Side-chain replacements in a minibinder for a MaoC-like protein

The target is a MaoC-like domain-containing protein from Bacillaceae.

Target sequence: MEPSLLEKYYLGQMAEMSRVFTWEDVEKCAELTGDYNPMYFDPDFVAQTKFKRPVVQALLTEGLVTALINGHLPGPGALLLEKEFIFRHPVHVGDKITARVQIIDVDIERQWITEKVICRNQHHQEVLRGQVVLLVQNGKR

Starting binder: MTDEERRAALAAVLSFISDDDGYDSSDYPPEFVEEVREVLAEALRNGAKSVRLADPDGFEYEIRSAETIRRFVEALR

Folding the sequences together gives this model.
Amino acid sequence: MEPSLLEKYYLGQMAEMSRVFTWEDVEKCAELTGDYNPMYFDPDFVAQTKFKRPVVQALLTEGLVTALINGHLPGPGALLLEKEFIFRHPVHVGDKITARVQIIDVDIERQWITEKVICRNQHHQEVLRGQVVLLVQNGKR
Amino acid sequence: MTDEERRAALAAVLSFISDDDGYDSSDYPPEFVEEVREVLAEALRNGAKSVRLADPDGFEYEIRSAETIRRFVEALR
């Protein structure tokens, strides 16, 4: 009987990664996606909203999550099948965001891992909460 | 058990596996924790294909593996 690809993963297993977002990151994300929402770039527009200062794209916070997933837990070869996120506190340039994932389900039949995701800023305010479902793969077996 | 009480009990199980929020399942009476264990055990006996668990903030997570539900039951013993 060959061992499961999922043998090294266990309930409660955690990983985390941090990143400080910069204006260069915001500009590159807009250029890549074509999304030039004034919420990112127009201080006068944003000052009239409840957010008051320009925000960093939610997609960038998600990118930190995928870097963590694919770099550390479960690591290379994972394929994202589902994600469900709620975005709460806004992210601003200069914030240090820490993403943390924790395994909450291991489905050996499907070779899926489900991870709880939380991202917090340097003031311990939650900027993202959710879950991801990942297909674990490798080229052997 | 009311729906509100069921949600609170399931949130206690989630707090066990997601302790970076500072949430502590020991805040619940032992008889309440035992009821949660019985709810999960009953789901196993009935062959439930998945269980949705709510955290204290109301976000629902979906557990799709009977083996994982079984391990949650064991963790609550």

Every structure and binding outcome here comes from computation, not experiment.

In the starting binder, R52 on strand 1 grazes target E84, while T68 on helix 3 packs against target L11 and D105 and hydrogen-bonds to D105 and the V106 backbone. Do R52K and T68E make the association less stable? Yes, it is predicted to be less stable, and the variant has no reliable pose. Glutamate may clash with the charge of target D105, though the two replacements cannot be separated. The starting binder remains the parent, the best design so far.

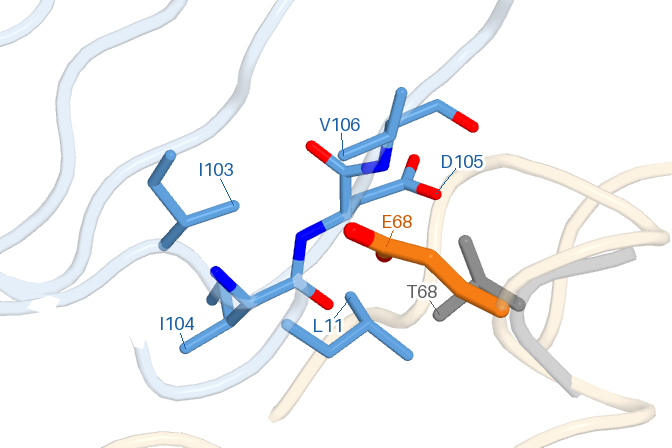
T68E on the parent's pose near target L11, D105 and V106, with the old side chain gray, the new one orange and target residues blue. Here and below, any dashes link polar atoms that lie close in one sampled model; the text counts only contacts that most of the models share.

The binder's loop residue S18 brushes target K116, E62 on strand 2 makes a backbone hydrogen bond to target Q131, and F72 on helix 3 rests on target L11. Does a variant with S18N, E62R and F72N still hold on as well? No, it is predicted to hold less well, and its placement is uncertain. Losing a hydrophobic partner for target L11 is one possible cause.

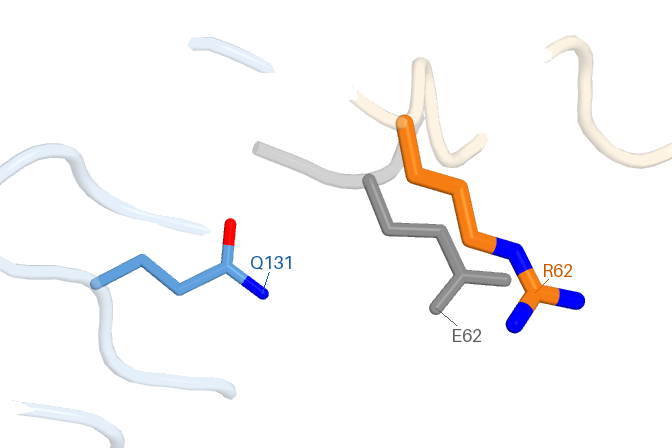
E62R on the parent's pose, beside target Q131.

Would S18L alone, replacing that lightly engaged serine, tighten or loosen the grip? Neither, the model suggests. The leucine packs against target Q102 and I104 and bonds to Q102 through its backbone, while binder R64 gains a backbone bond to target R110. These additions bring no clear benefit, so the parent stays.

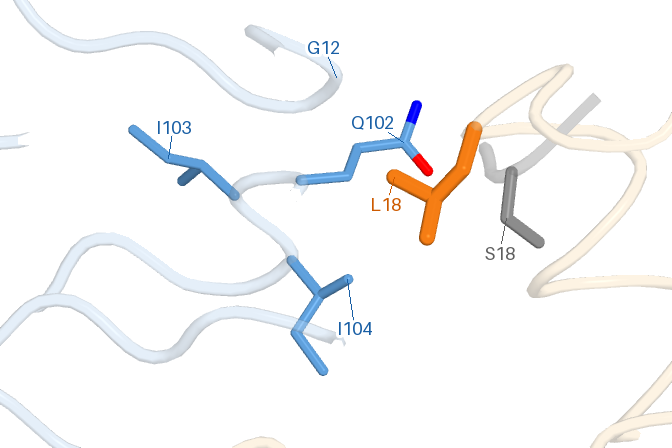
S18L near target Q102 and I104, with the parent overlaid on the variant's pose.

In a binder loop, D19 has no lasting target contact and D21 forms a salt bridge with target R120. On strand 2, I63 packs against target I104 and D105. Do D19E, D21N and I63E destabilize the association? Yes, stability is predicted to fall, with no dependable pose. Either neutralizing D21 or putting a charge between a hydrophobic residue and an acidic one could be responsible.

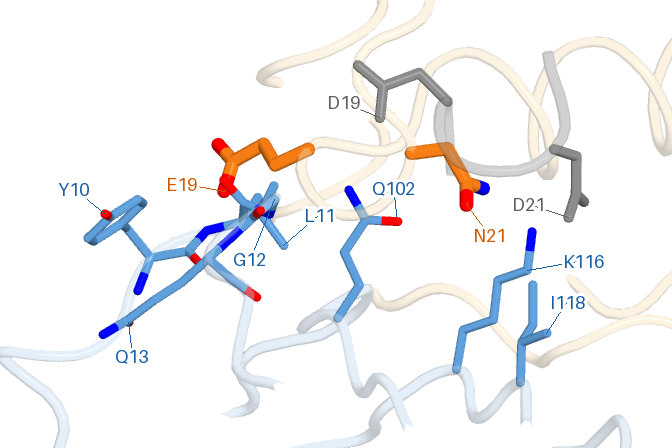
D19E and D21N on the parent's pose, with target L11, Q102, K116 and I118.

Binder Y61, on strand 2, lies against target I104, K116 and Q131 and hydrogen-bonds to R129. Does the Y61I variant hold on as well as its parent? No, the predicted hold is weaker, and the model cannot place it with confidence. Isoleucine is hydrophobic but probably lacks the reach and broad face of tyrosine, and it has no hydroxyl.

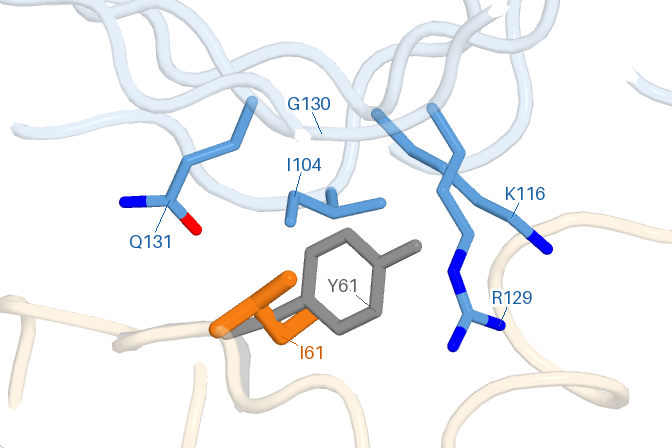
Y61I among target I104, K116, R129 and Q131.

Would Y61L at the same site tighten or loosen the grip when paired with D55S, which replaces a strand 1 aspartate salt-bridged to target R129? Loosen it, by prediction, again without a settled pose. The pair gives up the ring and two polar links to target R129, and any of these losses may matter.

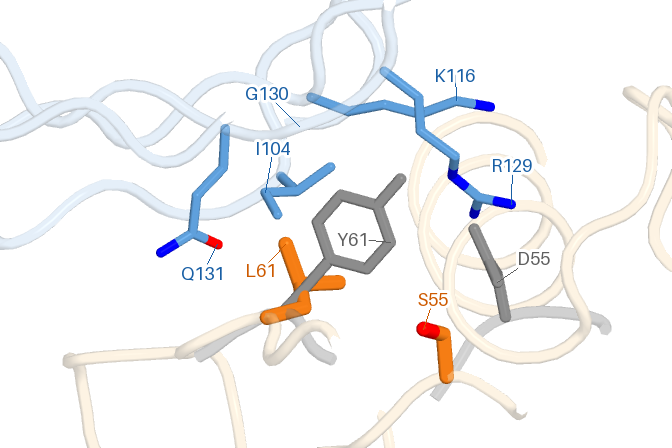
Y61L and D55S with target I104, K116, R129 and Q131.

The binder's loop residue D57 skims target R88 and R129, T68 bonds to target D105 and V106, and E74 on helix 3 makes no regular contact. Do D57N, T68S and E74R make the association less stable? No, computed stability is about the same, and the parent is retained. N57 still skims the arginines, R74 stays free, and helix 1 picks up contacts with target Y10, L11 and G12. S68 keeps the threonine's packing and hydrogen bonds, suggesting that a small hydroxyl side chain suffices.

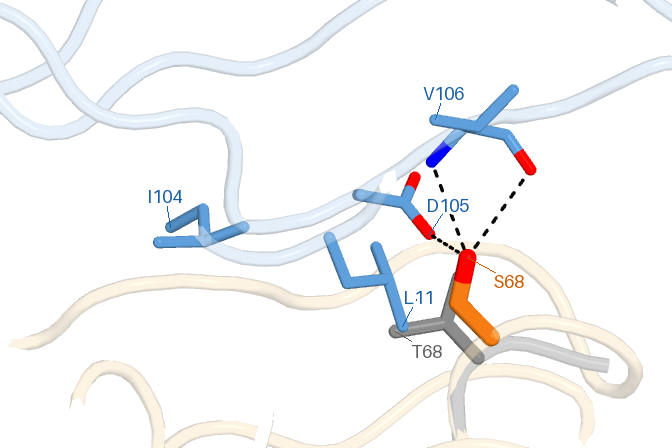
T68S beside target L11, D105 and V106.

In the loop after strand 2, binder R64 makes a salt bridge with target E82 and a backbone bond to D105. Its neighbor S65 bonds to the target's V106 backbone and touches D107. Does a variant with R64H and S65A hold on as well? Yes, and it is predicted to hold even better, becoming the new parent. H64 gives up the salt bridge but packs on target W112, A65 still touches D107, and both bond to D105 through their backbones. The loop may sit more snugly, though neither replacement can take the credit alone.

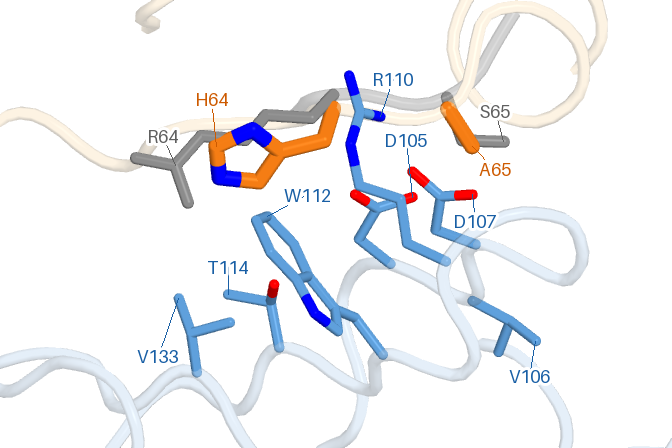
R64H and S65A near target D105, V106, D107 and W112.

Binder R52 lies near target E84, D55 pairs with target R129, and Y61 covers target I104, K116 and Q131. Would R52Y, D55E and Y61E tighten or loosen the grip? Loosen it greatly, the model predicts, and no trustworthy pose emerges. D55E preserves the charge, whereas Y61E trades a packed ring for an acid, making it the likelier culprit.

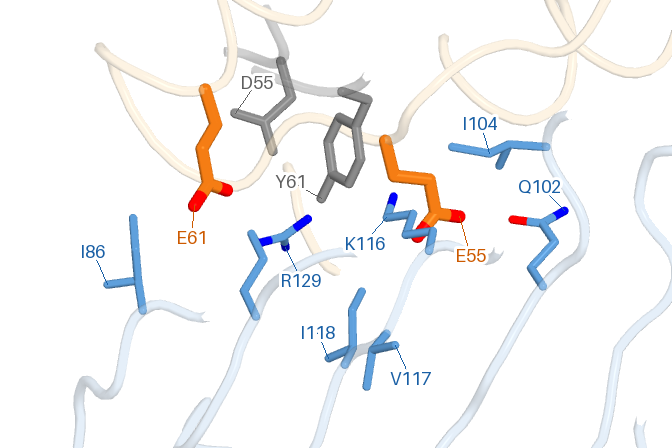
Y61E and D55E on the parent's pose, with target I86, I104, K116 and R129.

Binder I63 sits against target I104 and D105. Does I63F make the association less stable? Yes, the prediction is for lower stability and an uncertain pose. Phenylalanine is also hydrophobic, so the trouble is probably shape, with a rigid ring fitting poorly where a compact, branched side chain sat.

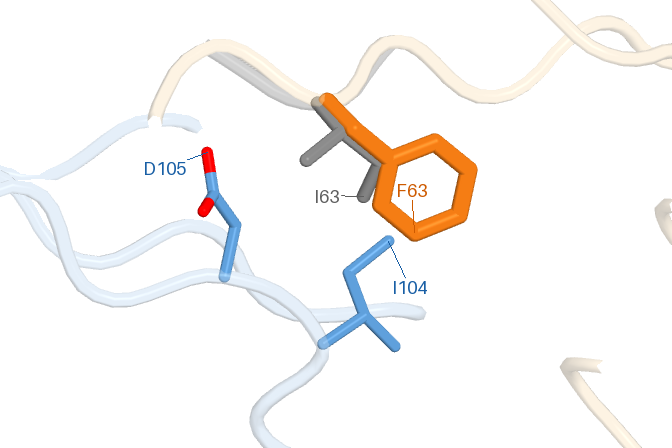
I63F beside target I104 and D105.

On the binder's helix 1, A8 grazes target L11 and A11 grazes target Q102, while the nearby S18 brushes target K116. Does a variant with A8G, A11R and S18G hold on as well as before? Yes, the predicted hold improves, and all three replacements enter the parent. R11 packs on target M14, G8 lightly meets target L11 and G12, and G18 has no persistent contact. Arginine's reach may help, but the glycines could also contribute.

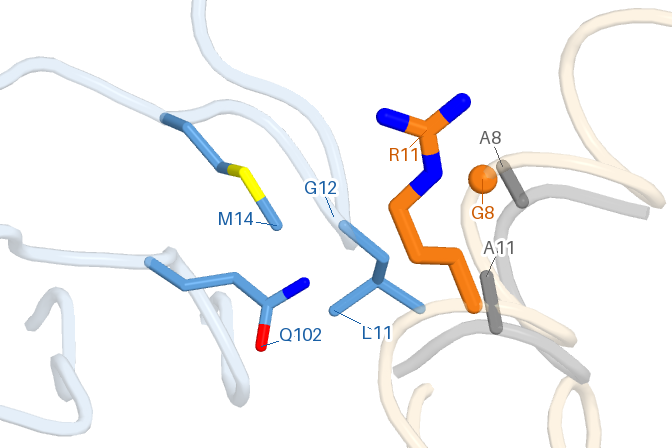
A11R and A8G near target L11, G12, M14 and Q102.

With binder R11 now on target M14 and binder F72 on target L11, would R11N and F72L tighten or loosen the grip? Loosen it sharply, according to the model. N11 only skims target G12 and Q102, and L72 hardly reaches target L11. Binder I63 also loses target I104, and binder R71 loses target L11. The smaller side chains seem to weaken packing beyond their own sites.

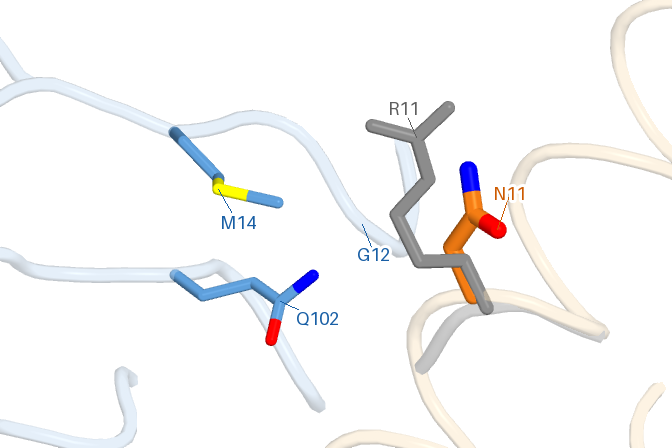
R11N with target G12, M14 and Q102.

Binder R11 touches target M14, while D55 and Y61 both engage target R129. Do R11E, D55P and Y61F make the association less stable? Yes, it is predicted to be far less stable. F61 keeps the ring's packing and binder F59 gains contact with target Q131, but both the hydrogen bond and the salt bridge to R129 disappear. E11 leaves target M14, and proline may distort strand 1, so the missing hydroxyl is only one suspect.

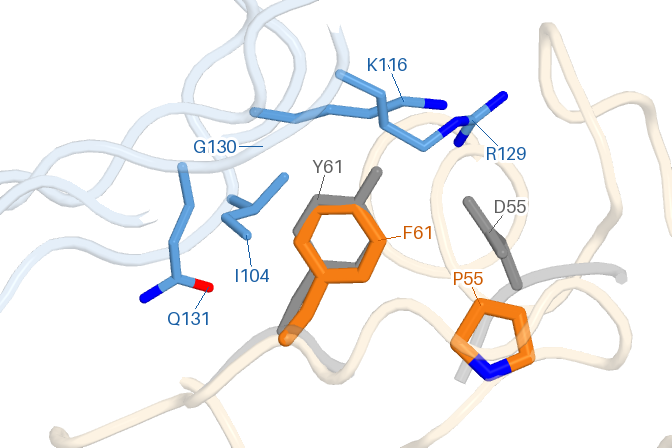
Y61F and D55P near target I104, K116, R129 and Q131.

Binder E62 bonds to target Q131 through its backbone. Does the E62A variant hold on just as well? No, its predicted hold is weaker. The backbone bond survives, so the contacts do not explain the loss. Alanine's low preference for strands might play a part.

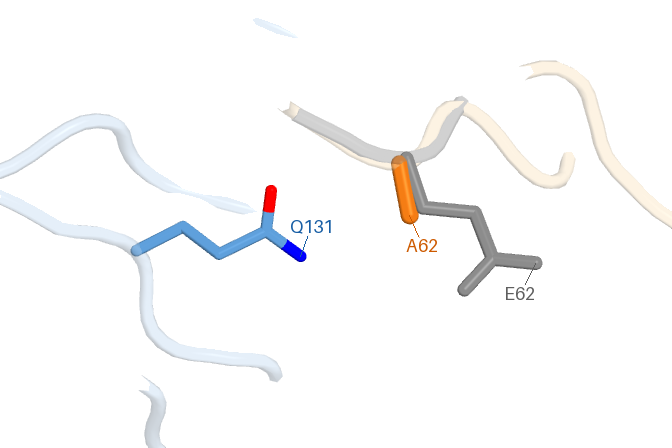
E62A beside target Q131.

Would E62V at that same strand position tighten or loosen the grip when combined with H64R, which replaces the histidine touching target W112 and D105? Neither, most likely, and the parent stands. V62 keeps the backbone bond, and R64 retains both of the histidine's contacts while restoring the salt bridge to target E82. Binder R52, however, loses a salt bridge to target E84. Histidine therefore seems not to be essential, although the two replacements could offset each other.

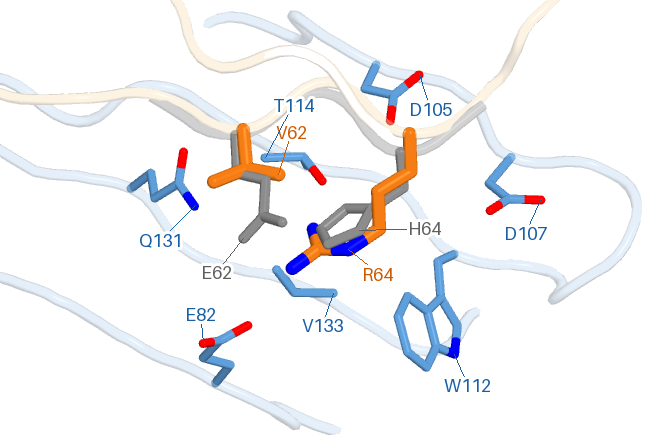
H64R and E62V with target E82, D105, W112 and Q131.

Binder A12 on helix 1 packs on target L11, and I63 rests on target I104 and D105. Do A12V and I63L destabilize the association? Yes, it is computed to be less stable. L63 keeps its contacts, but V12 has no steady partner. Binder R11, S15 and R71 lose target M14, Q102 and L11 respectively, although binder D20 gains a salt bridge to target R100. The bulkier valine may displace helix 1, but leucine's share is unknown.

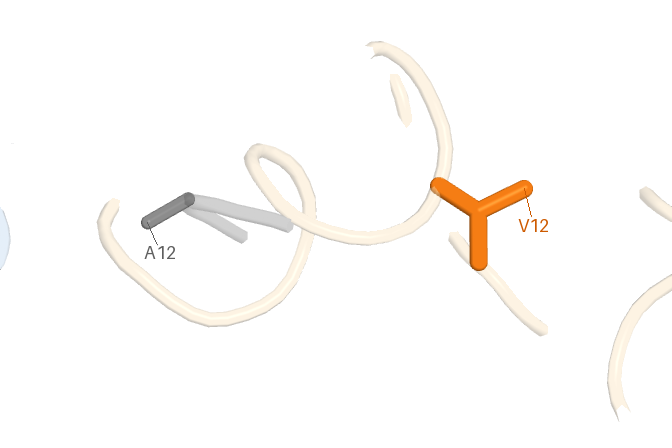
A12V with the parent overlaid on the variant's pose, where no target residue is near enough to be drawn.

Binder F16, also on helix 1, packs against target I104. Does the F16V variant hold on as well as before? Yes, it is predicted to hold far better, and it becomes the parent. V16 still meets target I104, binder S15 gains a hydrogen bond to target K116, and binder D57 no longer lies close to the like-charged target E126. Binder F72 loses its contact with target L11. The smaller side chain plausibly lets the helix settle into a better position.

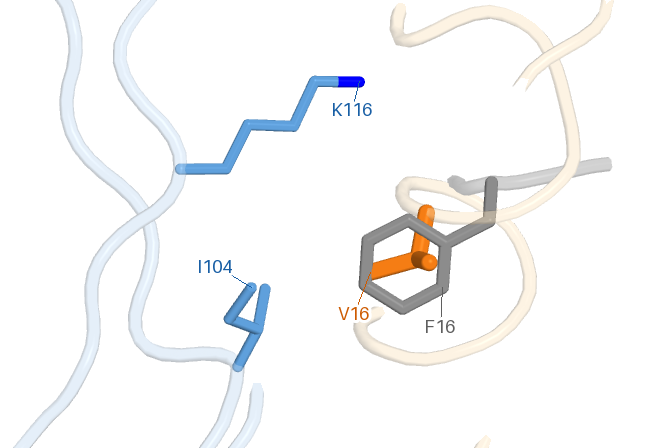
F16V beside target I104 and K116.

This variant is the best overall. It carries A8G, A11R, F16V, S18G, R64H and S65A, has a confidently modelled interface, and is predicted to bind far better than the starting binder.

Final binder: MTDEERRGALRAVLSVIGDDDGYDSSDYPPEFVEEVREVLAEALRNGAKSVRLADPDGFEYEIHAAETIRRFVEALR

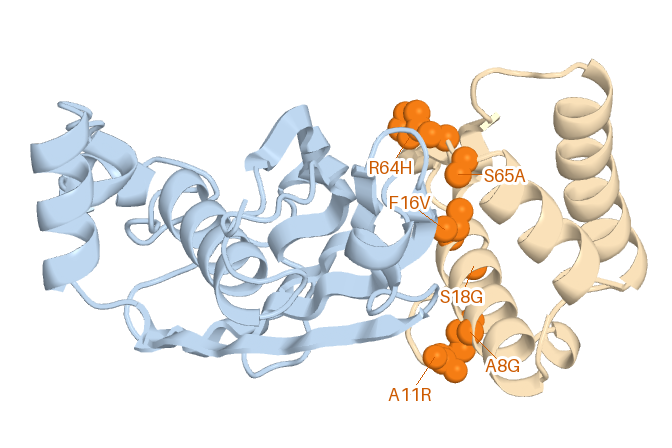
The whole final complex, with the target pale blue, the binder pale orange and side chains that differ from the start as orange spheres.

The predictions favor compact hydrophobic side chains around target I104 and L11: alanine at binder position 12, valine at 16 and isoleucine at 63. Phenylalanine fares worse at both 16 and 63. Rings belong instead on the binder's strand 2, where F59 covers target E84, I86 and G130, and Y61 spans I104, K116 and Q131 while bonding to R129. Every variant lacking that tyrosine has weaker predicted binding.

Polar contacts surround this core. Binder positions 62, 64 and 65 make backbone bonds to target Q131 and D105, with histidine or arginine at 64 lying against W112. Small hydroxyl side chains suit position 68, facing target D105 and V106, and position 15, facing Q102 and K116. Binder D20, D55 and D57 pair with target R120, R129 and R88, and binder R52 pairs with target E84.

The predictions argue against alanine at 62 and, less firmly because those replacements came in groups, against acids at 63 or 68, extra bulk at 12, asparagine or glutamate at 11, and giving up the aspartate at 55.